# Mutating a helical minibinder against lumazine synthase

The target was a bacterial 6,7-dimethyl-8-ribityllumazine synthase, an enzyme of riboflavin biosynthesis.

Target sequence: MSKQTNKTFEGKRDGAGLTIAIAVSRFHSAITKKLLESAKSCLMRHDVTEEEIHVAWVSGAFELPQAVHALAQTGRYDGILPLGCVIRGETPHFDYICQAMTMGITKLSLESDIPIVFGVLTTDTLEQAWARAGLESDKGIEAAEALLDLIHVIRAIQSS

Starting minibinder, 72 residues: QNYTIEELKSLVKQYKAIIKNVKERKGEYFAAYNAIEDKQARQYRINSYYKIYADYQEQLKIHQEQLKEALQ

In silico complex, binder last:
Amino acid sequence: MSKQTNKTFEGKRDGAGLTIAIAVSRFHSAITKKLLESAKSCLMRHDVTEEEIHVAWVSGAFELPQAVHALAQTGRYDGILPLGCVIRGETPHFDYICQAMTMGITKLSLESDIPIVFGVLTTDTLEQAWARAGLESDKGIEAAEALLDLIHVIRAIQSS
Amino acid sequence: QNYTIEELKSLVKQYKAIIKNVKERKGEYFAAYNAIEDKQARQYRINSYYKIYADYQEQLKIHQEQLKEALQ
Repeated sequence: MSKQTNKTFEGKRDGAGLTIAIAVSRFHSAITKKLLESAKSCLMRHDVTEEEIHVAWVSGAFELPQAVHALAQTGRYDGILPLGCVIRGETPHFDYICQAMTMGITKLSLESDIPIVFGVLTTDTLEQAWARAGLESDKGIEAAEALLDLIHVIRAIQSS
Repeated sequence: QNYTIEELKSLVKQYKAIIKNVKERKGEYFAAYNAIEDKQARQYRINSYYKIYADYQEQLKIHQEQLKEALQ
């Protein structure tokens, strides 16, 4: 059996004892509700108790960074999961909304001690958004799993 | 959400097409789901197909009613 010389930090999908906040935008609510249900189902399957999953609803994706900031400031959460859906329209505002939201979440993820994983769908069509909400893939599951992994990778790094 | 008449017409058309496509592709989707080894994960993906199909029909109904009201 080979001995691993250990400078490798790996995550794990273990939610036991974790408290998770989810910030969800209402725009395209049929889709974002599906993302939320998927994320919650995934977290609970990995042993986060339902009572330790707190949900904050905001109007649209542009408001997600402010909600994430407020959740981070409470100091209550081991991880934060913004969920949303932005679908390209005939207006140029799609690119601005996606850029503003992404920059805001990225800044918070680097400035906060709390892991944050981006769970927002940004697609050209309604059908693409639904496809990634549970038909071809499930962004809610993927983001929840990535969040659990990230929490544990960061904890491993910090405890070394 | 407040949609214009043209947006409602587009949404109705899109959901009708999406419903047709998701039915035609059911076998393709289920082949992928049935390859998932974890039983709980597999079942959740199968259940998602039926939930999304029901969500499509609900959204079509909602937008058809919104369009009917907007045309009065």

The site on the target comprised a helical stretch from Ala30 to Arg45, another bearing Leu126, Glu127 and Trp130, and the loop from Gly134 to Asp138, with Phe27 and Ile141 also included. Nothing was measured at the bench: all structures and effects were computational predictions. Each step mutated the parent, meaning the best design up to that point.

## Step 1: Tyr15→Trp, Ser48→Leu and Gln59→Ala

In the binder's first helix, Tyr15 lay against target Leu126 and hydrogen-bonded to Trp130. In its second, Ser48 hydrogen-bonded to target Lys34, and Gln59 rested on target Ala30. What the variant did to predicted binding was reduce it sharply relative to the parent. It could not be placed reliably on the target, and no single mutation could be blamed. The starting design remained the parent.

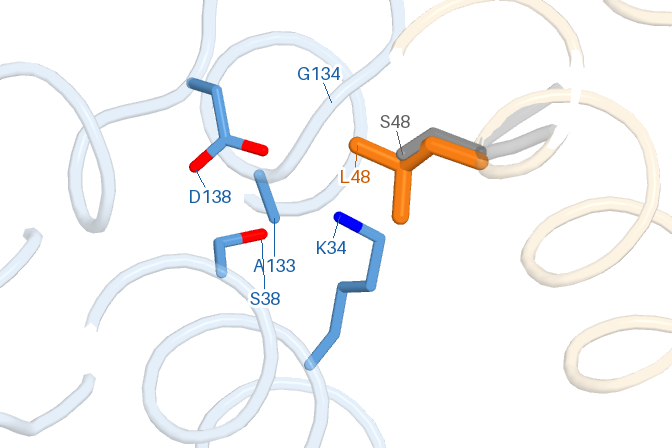
Ser48→Leu laid onto the parent's pose near target Lys34 and Gly134, with the old side chain gray, the new one orange and target residues blue. Each close-up shows one of several predicted models, with close polar atoms joined by dashes; only those that persist from model to model count as bonds in the text.

## Step 2: Gln14→Asn

Binder Gln14, in the first helix, only grazed target Leu126. Shortening it to asparagine was predicted to be detrimental to binding. Asn14 had no lasting contact, and the nearby hydrogen bond from binder Tyr15 to target Trp130 disappeared, as did the packing of binder Ile18 against target Leu126. The cost may therefore have come through its neighbors.

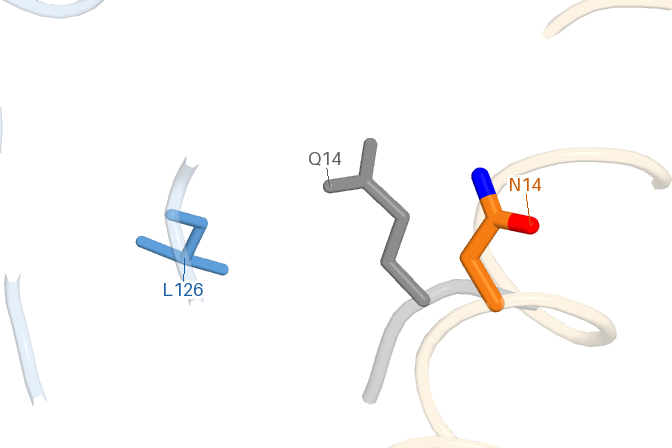
Gln14→Asn beside target Leu126.

## Step 3: Tyr15→Phe, Tyr29→Phe and Gln59→Phe

Binder Tyr15 met target Leu126 and Trp130, Tyr29 farther along that helix met target Leu135, and Gln59 met target Ala30. The mutations yielded a binder expected to grip less firmly than the parent. Phe15 and Phe29 kept their packing, but Phe15 had no hydroxyl to bond with Trp130, and Phe59 made only glancing contacts. Binder Lys51 also lost its salt bridge to target Glu37. The missing polar contacts may explain the decline, though no mutation was isolated.

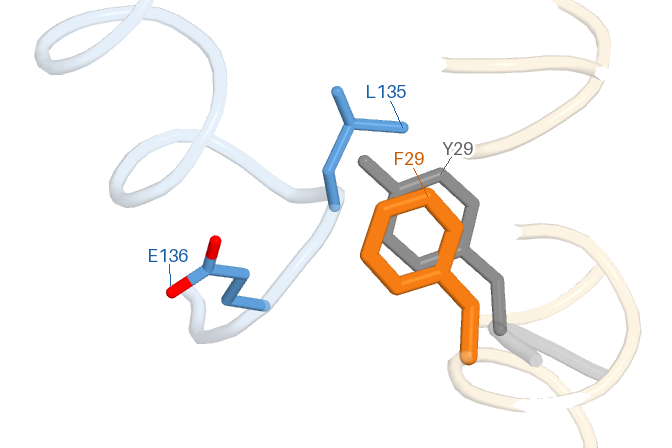
Tyr29→Phe beside target Leu135 and Glu136.

## Step 4: Tyr44→Thr

Binder Tyr44, in the second helix, hydrogen-bonded to target Ser38 and lay across Ser38, Ser41 and Ile141. Threonine left modelled binding about unchanged and was not kept. Thr44 merely brushed Ile141, while binder Tyr15 and Tyr29 gained packing against target Trp130 and Glu136, respectively. Either the ring contributed less than its contacts suggested, or adjustments elsewhere compensated.

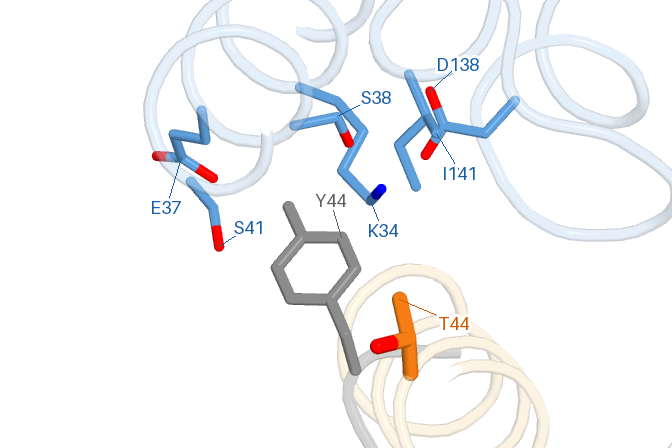
Tyr44→Thr with target Ser38, Ser41 and Ile141.

## Step 5: Tyr15→Phe, Asn21→Asp and Ile52→Phe

Binder Tyr15 and Asn21 hydrogen-bonded from the first helix to target Trp130 and Glu127, respectively. Ile52, in the second, nestled among target Lys34, Trp130, Gly134 and Leu135. The variant's computed effect on binding was a large reduction, and no trustworthy complex emerged. Aspartate may have repelled Glu127, or Phe52 may have been too bulky, but neither could be separated from the loss of the Tyr15 hydroxyl.

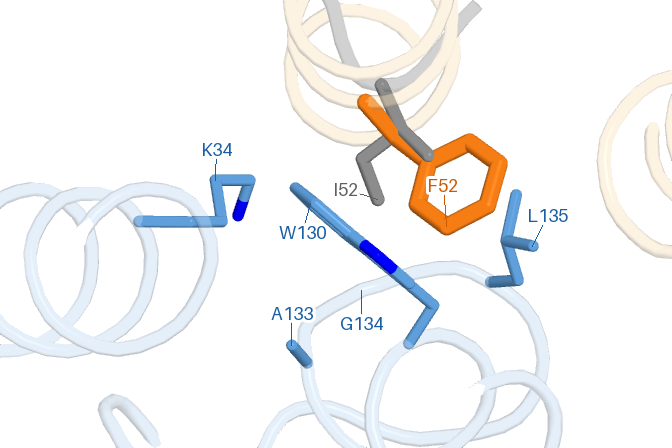
Ile52→Phe laid onto the parent's pose among target Lys34, Trp130, Gly134 and Leu135.

## Step 6: Gln14→Met

Methionine replaced the polar binder Gln14 at its light contact with target Leu126. The mutation was predicted to be strongly detrimental to binding, and the binder's position became uncertain. Together with the asparagine result, this suggested that both the length and polarity of glutamine mattered, although its faint contact did not explain so large an effect.

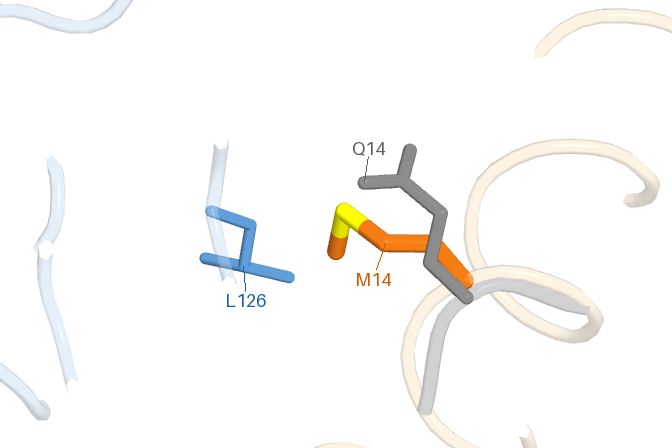
Gln14→Met laid onto the parent's pose beside target Leu126.

## Step 7: Tyr29→Lys

The ring of binder Tyr29 leaned on Leu135 in the target loop. Lysine yielded a binder predicted to grip far less firmly than the parent. Lys29 formed a salt bridge with target Glu136, but neither it nor binder Tyr33 retained packing against Leu135. A surface charge pair, which competes with water, was probably a poor exchange for covering that leucine.

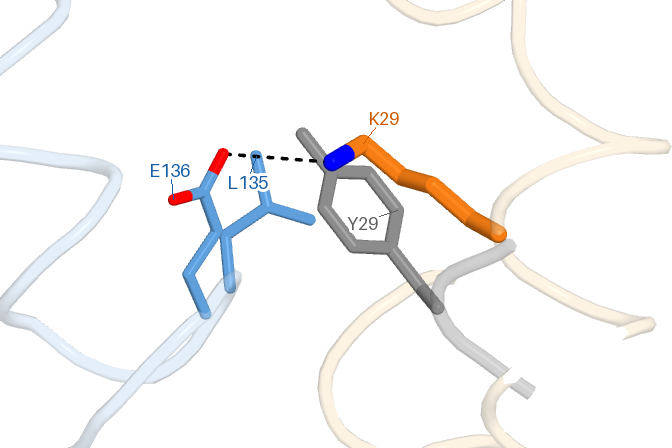
Tyr29→Lys beside target Leu135 and Glu136.

## Step 8: Arg45→Gln

The binder's Arg45, in the second helix, hydrogen-bonded to the backbone of target Leu135 and Glu136 and touched Ser137. Glutamine left predicted binding essentially unchanged and was not adopted. Gln45 only skimmed the loop, but binder Ser48 gained a hydrogen bond to the backbone of target Gly134, which may have helped offset the loss.

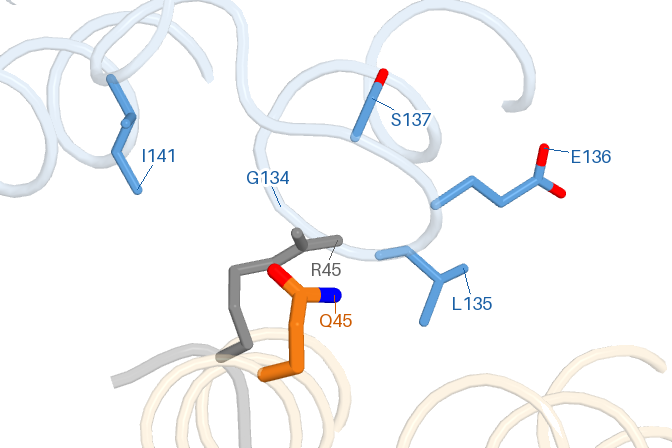
Binder Arg45→Gln beside target Gly134, Leu135, Glu136 and Ser137.

## Step 9: Val22→Ala, Gln40→Lys and Ala41→Leu

Binder Val22, in the first helix, touched target Leu135. In the second, Gln40 lay against the target's Arg45, and Ala41 had no consistent partner. What this variant did to predicted binding was improve it, and it became the parent.

Leu41 reached lightly to target Arg45 and Ile141, Lys40 only grazed that arginine, and Ala22 fell out of contact. Binder Gln14 and Tyr15 gained packing against target Leu126 and Trp130, respectively. Leucine may have added useful nonpolar surface, or the smaller alanine may have let the first helix settle, but the gain could be credited only to the set.

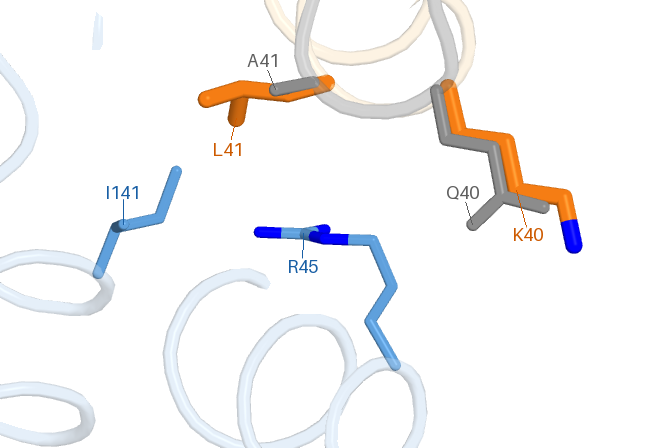
Gln40→Lys and Ala41→Leu near target Arg45 and Ile141.

## Step 10: Val12→Ile

Binder Val12, in the first helix, made no regular contact with the target. The mutation was computed to be neutral for binding relative to the new parent. Ile12 made none either, so its extra carbon probably had nothing to offer the interface.

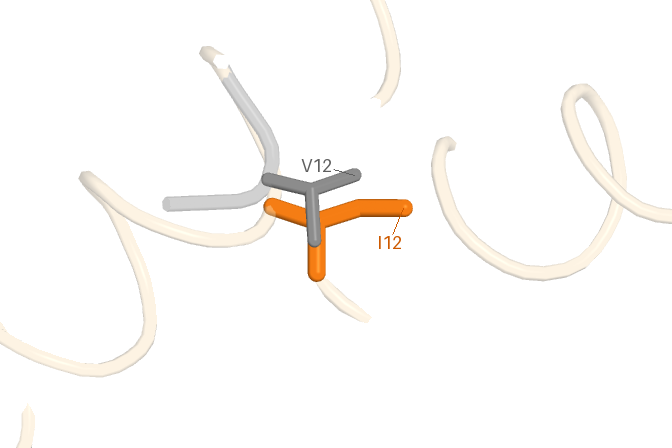
Val12→Ile, with no target residue close enough to draw.

## Step 11: Glu28→Asp

Binder Glu28, also in the first helix, had no stable target partner. Aspartate yielded a binder expected to grip about as firmly as the parent. It kept the negative charge and stayed out of contact, which likely explained the indifference.

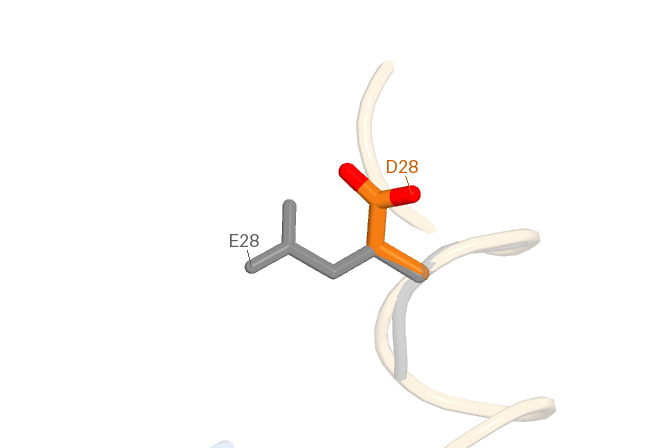
Glu28→Asp, with no target residue in drawing range.

## Step 12: Ser48→Pro

Binder Ser48 hydrogen-bonded to target Lys34 from within the second helix. Proline greatly weakened predicted binding, leaving no dependable bound arrangement. Proline lacks the backbone amide hydrogen that a helix uses, so it probably distorted a segment carrying much of the interface.

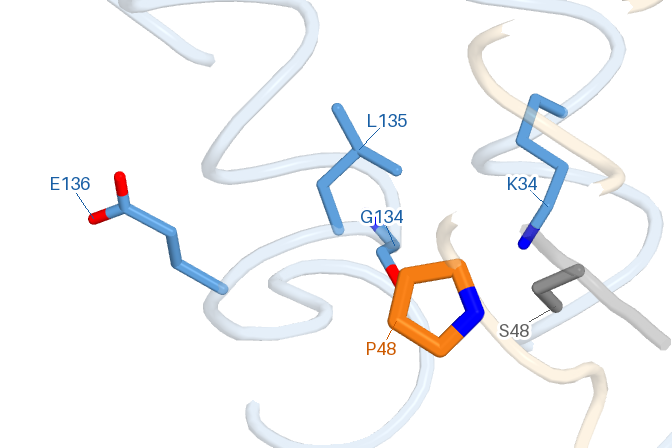
Ser48→Pro laid onto the parent's pose near target Lys34, Gly134 and Leu135.

## Step 13: Gln1→Ile, Arg25→Tyr and Tyr56→Arg

In the parent, terminal Gln1 touched target Phe27, first-helix Arg25 formed a salt bridge with target Glu136, and second-helix Tyr56 covered target Trp130 and Leu135. The variant's modelled effect was to cut binding severely, and its placement was unresolved. Losing the salt bridge and putting a charge against nonpolar residues were both plausible causes that this step could not distinguish.

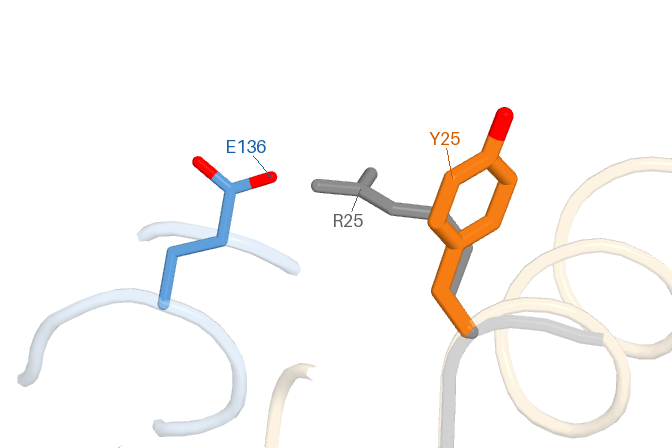
Arg25→Tyr laid onto the parent's pose beside target Glu136.

## Step 14: Asn34→Gln

Binder Asn34, late in the first helix, had no persistent target contact. Lengthening it to glutamine was predicted to be neutral for binding. The longer amide found no partner either, presumably leaving the interface as it was.

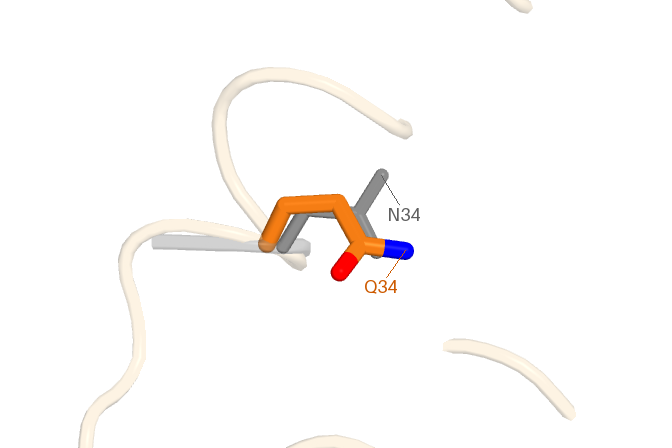
Asn34→Gln, with no target residue near enough to show.

## Step 15: Asp55→Phe

Binder Asp55, in the second helix, sat against target Trp130. Phenylalanine yielded a binder modelled to hold on less firmly than the parent. The binder adopted a different pose, with Phe55 against target Phe62 and Gln66. The ring may have fitted poorly beside Trp130 or favored a competing surface.

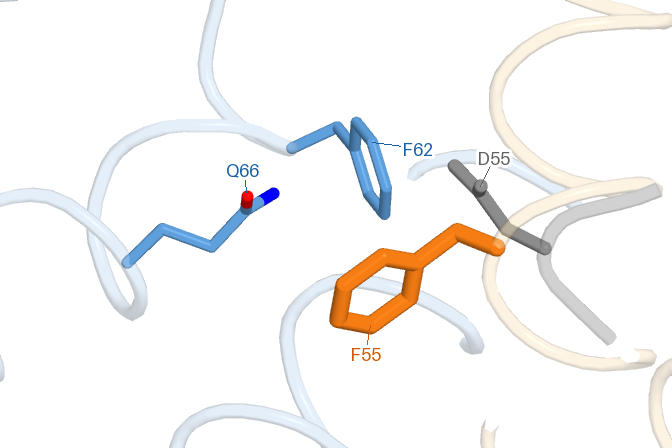
Asp55→Phe near target Phe62 and Gln66, with the parent laid onto the new pose.

## Step 16: Tyr56→Leu

Binder Tyr56 lay against target Trp130 and Leu135. Leucine strengthened predicted binding, and this variant became the parent. Leu56 kept only the Trp130 contact, while binder Tyr33 gained a hydrogen bond to the backbone of target Gly134 and binder Gln14 lost its packing against target Leu126. A smaller, still nonpolar side chain may have seated the helices better around the tryptophan and loop.

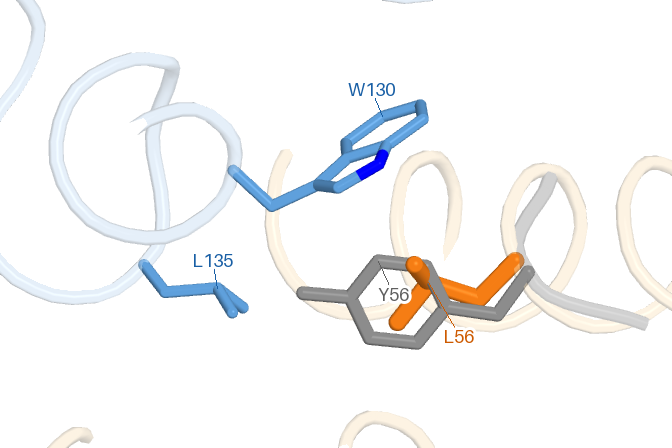
Tyr56→Leu beside target Trp130 and Leu135.

## Step 17: Ser48→Leu

Binder Ser48, hydrogen-bonded to target Lys34, was changed to leucine, this time alone. The variant did essentially nothing to predicted binding and was not retained. Leu48 lay against target Gly134, and binder Asp55 formed a salt bridge with Lys34, perhaps replacing the lost bond. This pointed toward the other mutations in step 1 as the cause of that decline, although the parent had since changed.

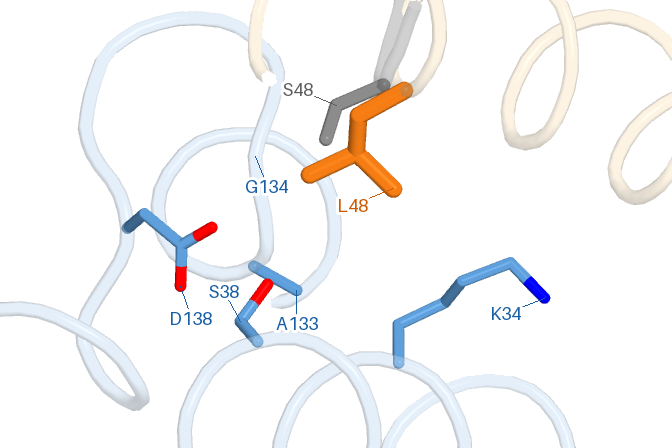
Ser48→Leu with target Lys34, Ser38, Gly134 and Asp138.

## Step 18: Gln1→Met, Leu11→Phe and Ile52→Leu

Binder Gln1 and first-helix Leu11 lightly touched target Phe27 and Leu126, respectively, while Ile52 sat among target Lys34, Trp130, Gly134 and Leu135. Together the mutations were computed to be neutral for binding, and the parent stood. Met1 had no lasting contact, Phe11 remained marginal, and Leu52 kept the partners of isoleucine, suggesting that a similarly sized aliphatic residue could serve there.

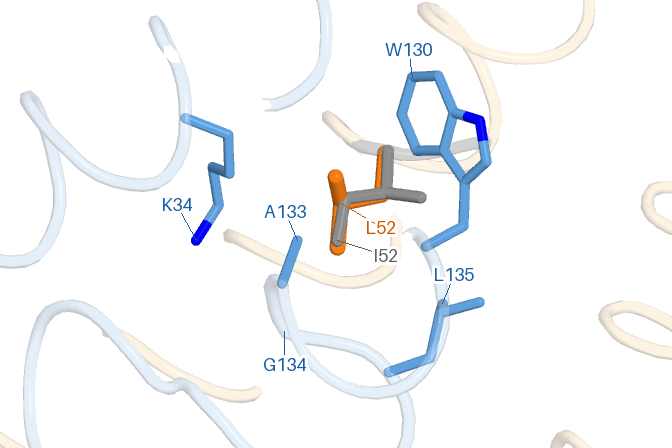
Ile52→Leu among target Lys34, Trp130, Gly134 and Leu135.

## The resulting design

The best design came from step 16 and carried Val22→Ala, Gln40→Lys, Ala41→Leu and Tyr56→Leu. Its predicted binding was far better than that of the starting design, and its interface was modelled with confidence.

Final sequence: QNYTIEELKSLVKQYKAIIKNAKERKGEYFAAYNAIEDKKLRQYRINSYYKIYADLQEQLKIHQEQLKEALQ

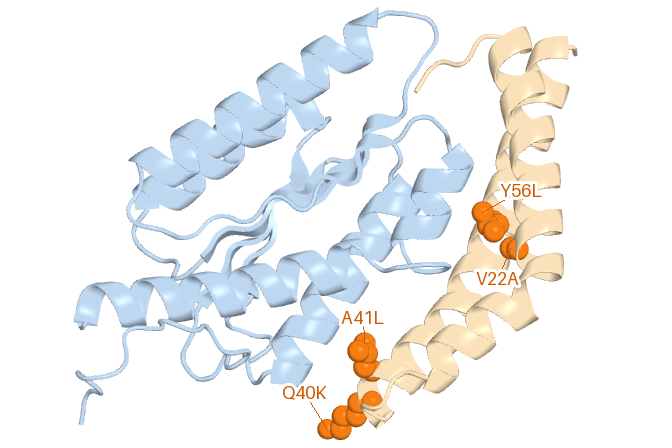
The final complex, with the target pale blue, the binder pale orange and side chains that differ from the start as orange spheres.

## What the predictions favored

The modelled interface centered on target Trp130 and Leu135. Around them, the predictions favored medium-sized aliphatic side chains on the binder's second helix: isoleucine or leucine at position 52, and leucine over tyrosine at 56. On the first helix, they favored keeping Tyr29 over target Leu135 and, less certainly, Tyr15 with its hydrogen bond to target Trp130. Binder Ala22, Lys40 and Leu41 were favored as a group, and Gln14 was preferred to both replacements despite its slight contact.

Polar contacts surrounded this patch: binder Asn21 with target Glu127, binder Arg25 with target Glu136, and binder Tyr33 with the target loop's backbone. None was tested alone. Binder Tyr44, Arg45 and Ser48 each tolerated a quite different residue, so their hydrogen bonds appeared replaceable.

The predictions disfavored proline at binder position 48, trading the ring at 29 for a charge, and phenylalanine at 55. Tryptophan at 15, aspartate at 21, phenylalanine at 52 and arginine at 56 were also suspect, though each appeared only alongside other mutations.